# An antibody Fv against a peptidyl carrier protein

A phenylalanine projects from a helix of the target, a peptidyl carrier protein from Burkholderiales, into the meeting place of the antibody's heavy (VH) and light (VL) variable domains. All structures and binding changes described here came from computation, and none was observed experimentally.

Target sequence: MQRANAIVDRLTEFIGCSFLEKDDGELTADTPLLELNILDSASLFDVVDFVRNEWRVHIPANEIHPGNFASISQLDHLINRLLQHEASK

Starting Fv: VH: QVQLVESGPEMRKPGESLKISCKTSGYTFTKYWIAWVRQLPGKGLQWMGIINPGNSDTRYHPSVQGHVTMSTDSSLTTAYLQWSSLKASDTGIYYCARNAGPTPDYFLFESWGQGTLVTVSS VL: DIQLTQSPDSLAVSLGERATINCKSSQSLLDDDDEFNGLAWYQHKSGQPPKLLFFWASWRASGVSDRFSGSGSGTDFTLTIDNLQAEDVALYYCQHGLGSPANFGQGTKLEIK

The predicted pose of the binder on its target:
């Protein structure tokens, strides 16, 4: 990890490009994705798919809840935790 | 702002044809499959099938296969359900719904039309 | 085909009390990647389209009161309505989202006692 968080950068790009209009305001790692309805049922399927394809991370069913999807920061924490778990096997 | 608006109530006799519509707005029409779900008198909800508006790939419930036809018109952002020959047992309420799932084999319906009452009687 | 069986077929519950509806699947509803349970709950009131309450078994859909909760995994799922209100009188359906055909449970009629 140099100067930027690669997972945060990739998630920000994906969510911004996929679910926001141009100039809908700044998307940051702490933007409340669920409270602002940036993520709904359809976009949540896209996020899960993106995480699997980008990092080969399969989010277990017991981790699929609002606390882990509330912001890009929370998704980043989840992804890093799951990547660490795979590396320790 | 996703909206699905169905055509109005229909009254028909057995053996007649019918085509009902589901006009969509507020999203990219070809991105999501459209399902049809019906409720017959005294029955629960029944998934009838689903169509991909991008390529017309269509999956029917076995109980309606060969009896109904699903189609779409991308220029009108509209899905259709049609019968060439109605039966009295087709009387019911017909809903269209947008499938939120990312694949044709995962079904979840958050956005629905208001329902079309179809009455088929002598 | 995956079969869903709801219980009970109908129930009557006093205002302010808790209603509990169960859904049992003939096969596990964890997807091929074990990422989520493909189980949804819908409320269907006369004269209205079905309303999505929960997906992925326990994820609350937008605009659904926190008096409702969804739980369960694999084959056994529960919808719970706390502090029952008159507007909760409806038919309730579970539905699996895994493959064609996408069957609904037979429905559960909820009434005020």

Residues are numbered sequentially along each chain rather than by an antibody convention. Binder residues are marked VH or VL, and unmarked residues belong to the target. That phenylalanine, Phe45, lay among side chains from CDR-H3, CDR-L1 and CDR-L2. Each mutant was made from the best design so far, the incumbent, and compared with it.

## The Ser41–Phe45 helix and its flanks

The first mutant was VH Ala100Ser/VL Phe36Tyr. The alanine, in CDR-H3, had rested against Ser41 and Ala42, and the phenylalanine, in CDR-L1, against Phe45 and Ile64. Predicted binding was improved, and this mutant became the incumbent. VH Ser100 kept the alanine's contacts and added a hydrogen bond to Ser41, while VL Tyr36 retained Phe45 but lost Ile64. The new bond was a plausible source of the gain, although neither swap was tested alone.

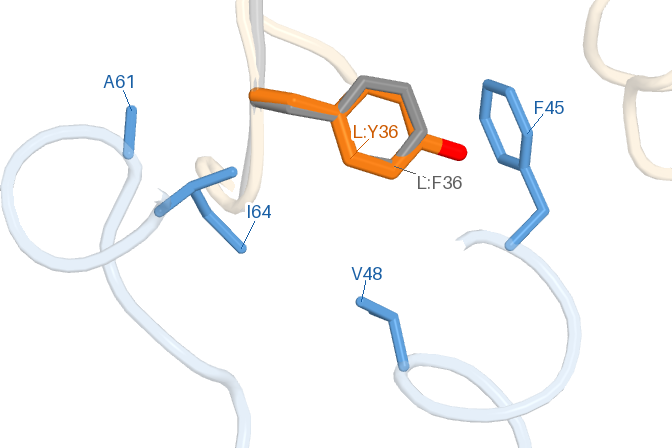
VL Phe36Tyr with target Phe45, Val48, Ala61 and Ile64, with the old side chain gray, the new one orange and target residues blue. Dashes in these pictures mark polar contacts in a single prediction; the text counts only contacts that most of the models share.

VH Ser100Arg/VL Glu35Ser replaced that hydrogen-bonding serine and a CDR-L1 glutamate that formed a salt bridge with Arg52 and hydrogen bonds with His58 and the backbones of Ile59 and Ala61. The mutant scored far below the incumbent. It could not be placed reliably on the target, so its contacts were unknown. Arginine may have been too long for the space beside the helix, or serine too short to reach the glutamate's partners.

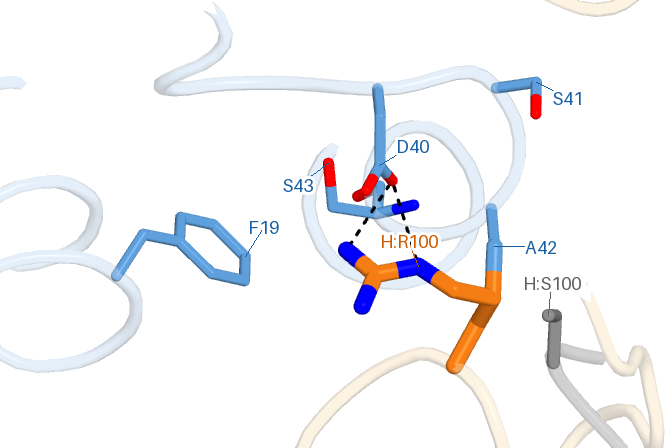
VH Ser100Arg with target Asp40, Ser41, Ala42 and Ser43.

VH Gly101Leu added a side chain where CDR-H3 had only grazed Phe45. Predicted binding was sharply reduced, and the binding mode became uncertain. Glycine takes little room and permits backbone angles unfavorable to other residues, so leucine may have crowded the helix or bent the loop.

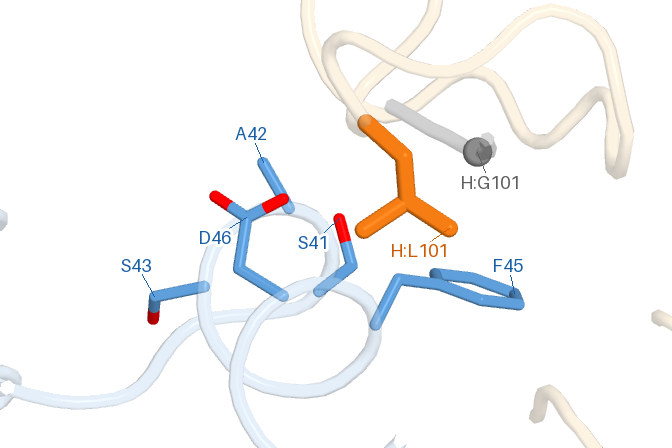
VH Gly101Leu, superposed on the incumbent's pose, with target Ser41, Ala42, Phe45 and Asp46.

In VH Ser100Phe/VL Glu35Leu, hydrophobic residues replaced the serine bonded to Ser41 and the glutamate paired with Arg52. The combination was predicted to be strongly deleterious, and no dependable complex emerged. Neither new side chain could form hydrogen bonds, and phenylalanine, like arginine, may have overfilled VH position 100. The two effects could not be separated.

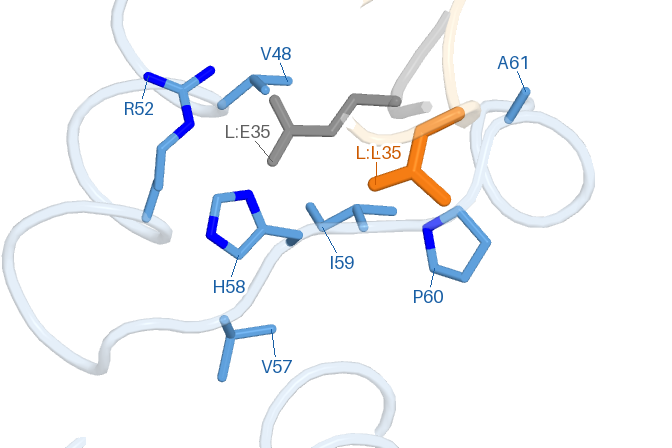
VL Glu35Leu, superposed on the incumbent's pose, with target Arg52, His58, Ile59 and Ala61.

## The side chains around Phe45

VH Tyr106Phe removed only the hydroxyl from a CDR-H3 ring that lay against Phe45. The mutant scored far below the incumbent and lacked a well-defined pose. The contacts did not explain so large a loss, since the hydroxyl had no identified partner on the target.

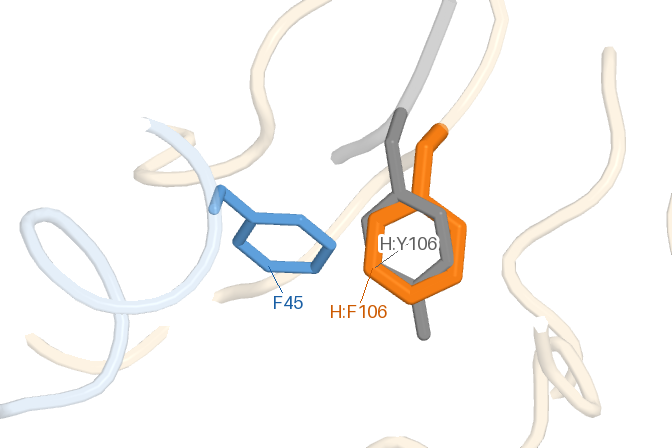
VH Tyr106Phe with target Phe45.

VL Tyr36Asn put a small amide in place of the CDR-L1 ring touching Phe45. Predicted binding was greatly reduced, with no trustworthy placement of the Fv. Asparagine was probably too short and polar to cover the target's phenyl ring.

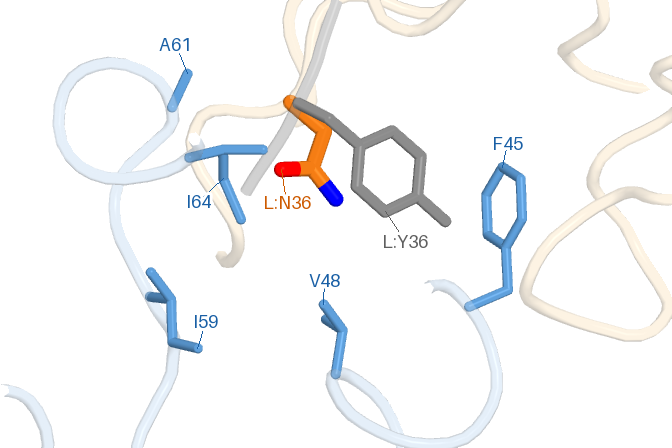
VL Tyr36Asn, superposed on the incumbent's pose, with target Phe45, Val48, Ala61 and Ile64.

## The Leu44 patch and the rim of the site

VL Asp33Ser/Phe55Glu changed a CDR-L1 aspartate that paired with Arg52 and touched His58, along with a framework phenylalanine that met Ser41 and Leu44. The pair was predicted to be highly deleterious, and the geometry of the complex was left unresolved. Losing the salt bridge could have contributed, as could the cost of burying a carboxylate against leucine.

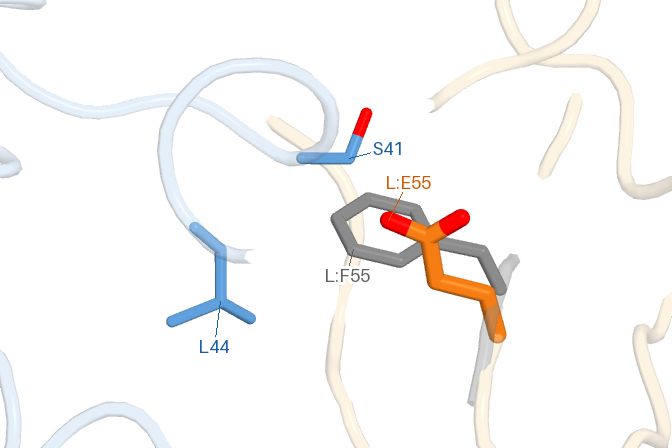
VL Phe55Glu with target Ser41 and Leu44.

VH Tyr32Trp/VL Trp56Met enlarged a CDR-H1 ring that sat on Ala42 and removed a CDR-L2 indole spanning Leu44, Phe45 and Ile64. This mutant fell far below the incumbent in predicted binding and gave no credible pose. Flexible methionine may have covered the hydrophobic patch less well than a broad, rigid ring, or the added tryptophan may have crowded Ala42.

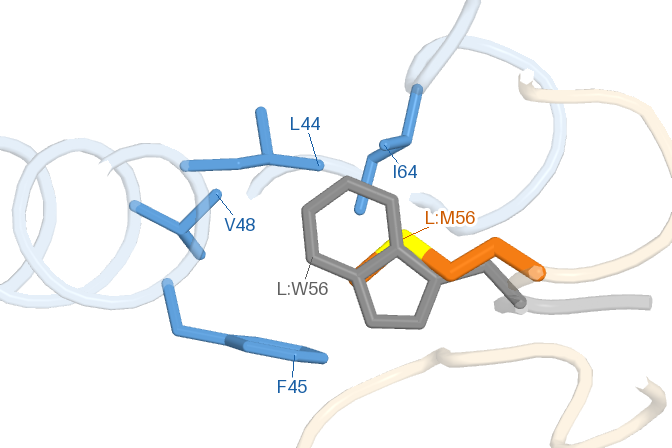
VL Trp56Met with target Leu44, Phe45, Val48 and Ile64.

VL Leu30Lys/Ser62Asp introduced charges at the rim, where the CDR-L1 leucine had brushed Ala61 and the CDR-L2 serine had just reached Asn37. Predicted binding was reduced, and the pose was uncertain. Such marginal contacts offered little explanation, though either charge might have disturbed its own loop.

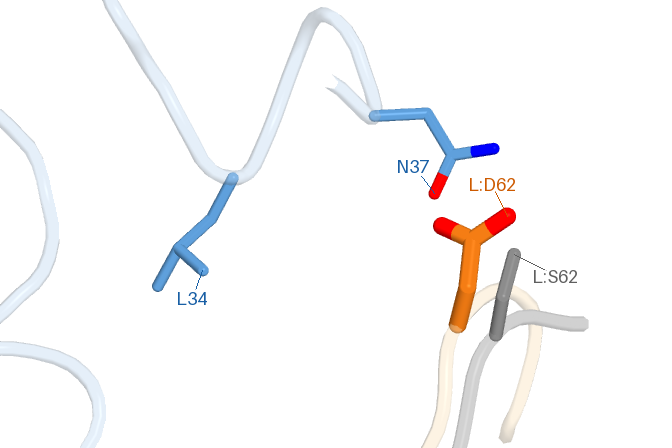
VL Ser62Asp with target Leu34 and Asn37.

## CDR-H3 and CDR-L2 at the hydrophobic center

VH Pro102Lys replaced a CDR-H3 proline that leaned on Phe45. The swap was predicted to be deleterious and left the Fv without a reliable position. Proline offers a compact nonpolar surface and restrains the backbone, and flexible, charged lysine probably supplied neither well.

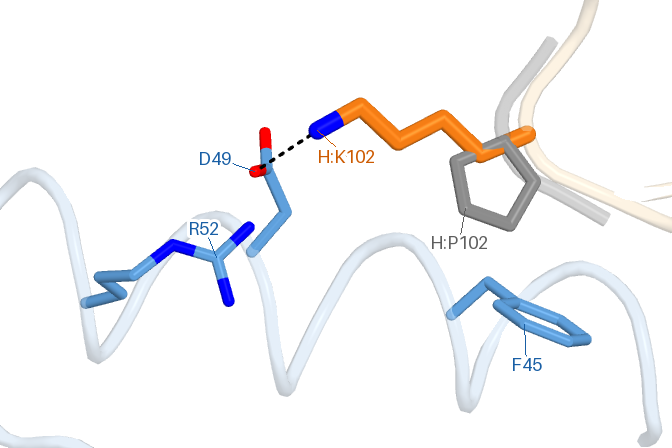
VH Pro102Lys with target Phe45, Asp49 and Arg52.

VL Leu30Met/Trp56Phe made conservative changes to the leucine skimming Ala61 and the tryptophan covering Leu44, Phe45 and Ile64. The mutant scored far below the incumbent, and its contacts could not be assigned. The smaller ring was the likelier cause, given the tryptophan's central position, but the methionine could not be excluded.

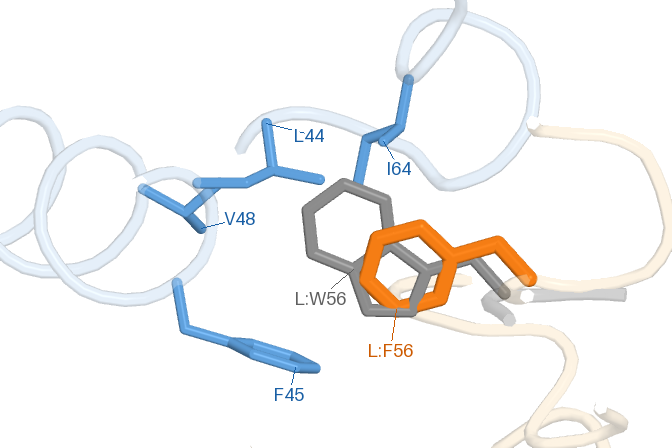
VL Trp56Phe with target Leu44, Phe45, Val48 and Ile64.

VH Pro102Thr/VL Trp56Phe combined the same change over the hydrophobic patch with replacement of the proline against Phe45. Predicted binding was severely reduced, again without a settled pose. The two mutants carrying VL Phe56 thus suggested that aromaticity alone was insufficient there, although threonine may also have loosened CDR-H3.

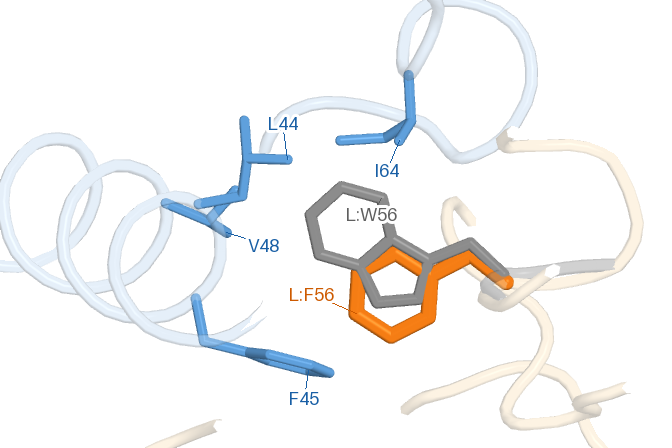
VL Trp56Phe, superposed on the incumbent's pose, with target Leu44, Phe45, Val48 and Ile64.

VH Leu108Tyr enlarged another CDR-H3 side chain in contact with Phe45. It was predicted to be strongly deleterious, and no convincing arrangement of the complex was found. The space that accommodated a branched aliphatic group probably could not take a longer, rigid ring with a polar tip.

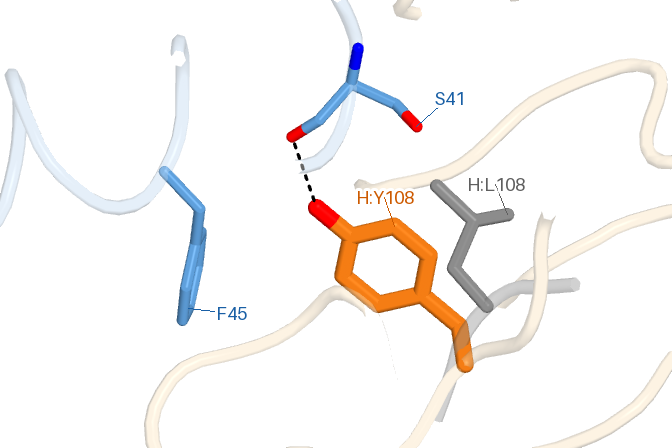
VH Leu108Tyr with target Ser41 and Phe45.

## The His58–Phe69 stretch and its neighbors

VL Glu35Gln neutralized the glutamate that formed a salt bridge with Arg52 and hydrogen-bonded to His58 and the backbones of Ile59 and Ala61. Predicted binding was greatly improved, and the mutant became the incumbent. The glutamine gave up the salt bridge and the bonds to His58 and Ala61, but still touched His58, still bonded to the Ile59 backbone and now reached Ile64. Elsewhere, VH Tyr32 gained a hydrogen bond to Asp46, VH Ser100 met Phe45, and VL Asp33 made a backbone hydrogen bond with His58.

A neutral amide costs less to bury than a carboxylate and can donate as well as accept hydrogen bonds, which may have let the interface settle more closely. Serine and leucine, tried here only alongside bulky swaps at VH position 100, would not have offered the same combination of reach and polarity.

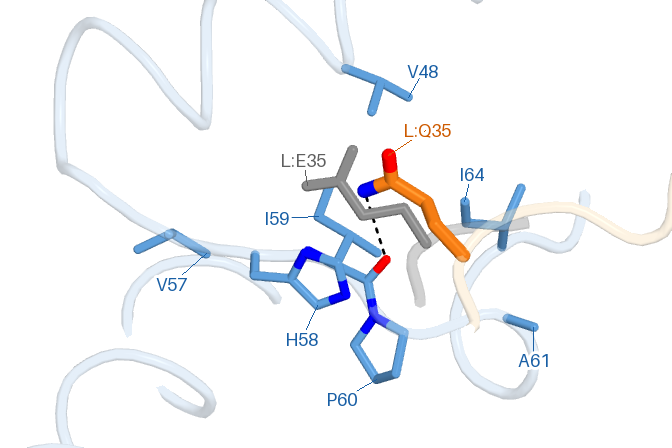
VL Glu35Gln with target His58, Ile59, Ala61 and Ile64.

VL Tyr36Ile/Trp56Leu exchanged two rings for aliphatic groups. In the new incumbent the tyrosine touched Phe45, Val48 and Ile64, and the tryptophan Leu44, Phe45 and Ile64. The mutant scored below the incumbent. The isoleucine made only glancing contact with Ala61, and the leucine kept only Phe45. VH Ser100 and VH Leu108 also lost Phe45, and the bond from VH Tyr32 to Asp46 disappeared. The smaller side chains apparently left the patch underfilled, with effects extending into VH.

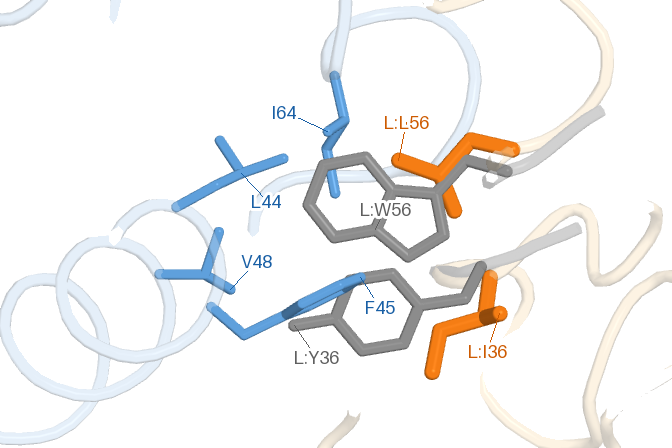
VL Tyr36Ile/Trp56Leu with target Leu44, Phe45, Val48 and Ile64.

VH Tyr106Val/VL Trp59Tyr altered the tyrosine against Phe45 and a CDR-L2 tryptophan nestled among Leu34, Leu44, Ile64, His65, Pro66 and Phe69. Predicted binding was drastically reduced, and the pose could not be trusted. Tyrosine may have filled the tryptophan's pocket poorly, but VH position 106 had already proved sensitive to a milder swap and might alone have accounted for the loss.

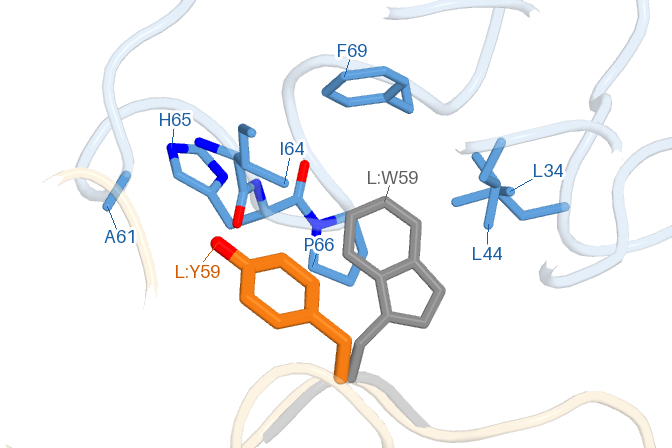
VL Trp59Tyr, superposed on the incumbent's pose, with target Leu34, Leu44, Ile64, His65, Pro66 and Phe69.

## The VH loops behind the contact surface

VH Thr28Arg/Phe107Ile changed residues in CDR-H1 and CDR-H3 that had no persistent contact with the target. The pair was predicted to be beneficial and was carried forward. Neither new side chain engaged the target steadily, and the hydrogen bond between VH Tyr32 and Asp46 was lost, so the contacts did not explain the gain. An indirect effect on loop shape or overall charge was possible.

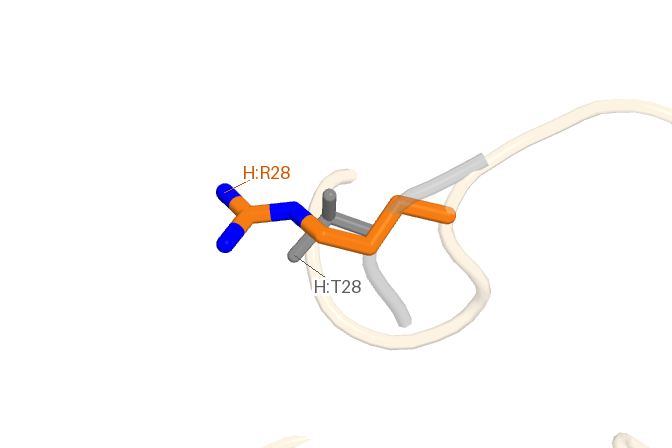
VH Thr28Arg, with no target residue near enough to be drawn.

## What the site asks of a binder

That mutant was the best overall, with a confidently modelled interface and predicted binding far above that of the starting Fv. It carried VH Thr28Arg/Ala100Ser/Phe107Ile and VL Glu35Gln/Phe36Tyr.

Final Fv: VH: QVQLVESGPEMRKPGESLKISCKTSGYRFTKYWIAWVRQLPGKGLQWMGIINPGNSDTRYHPSVQGHVTMSTDSSLTTAYLQWSSLKASDTGIYYCARNSGPTPDYILFESWGQGTLVTVSS VL: DIQLTQSPDSLAVSLGERATINCKSSQSLLDDDDQYNGLAWYQHKSGQPPKLLFFWASWRASGVSDRFSGSGSGTDFTLTIDNLQAEDVALYYCQHGLGSPANFGQGTKLEIK

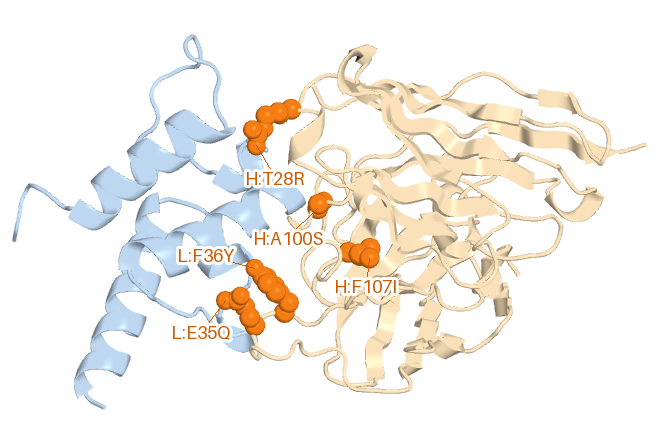
The final complex, with the target pale blue, the binder pale orange and side chains that differ from the start as orange spheres.

The predictions favored a closely fitted enclosure for Phe45, built from VH Pro102, Tyr106 and Leu108 together with VL Tyr36 and Trp56, with glycine retained at VH position 101. They also favored large aromatics over the patch around Leu44 and Ile64: VL Phe55, Trp56 and Trp59, although these were changed only in paired swaps.

At the polar margins, the preferred residues were a small hydrogen-bonding side chain at VH position 100, facing Ser41, and a neutral amide at VL position 35, facing the Ile59 backbone. The final model also held Ser41 through VH Glu110, Asp46 through a salt bridge from VH Lys31, the Ala61 backbone through VL Asp34, and Asn37 through VL Ser62.

The predictions argued against adding bulk to CDR-H3 beside the helix, shrinking the aromatics, or placing charged or small polar groups on the hydrophobic center. Even the hydroxyl of VH Tyr106 appeared worth keeping. The salt bridge from VL position 35 to Arg52, by contrast, was expendable, as the model much preferred an uncharged hydrogen-bonding side chain of the same length.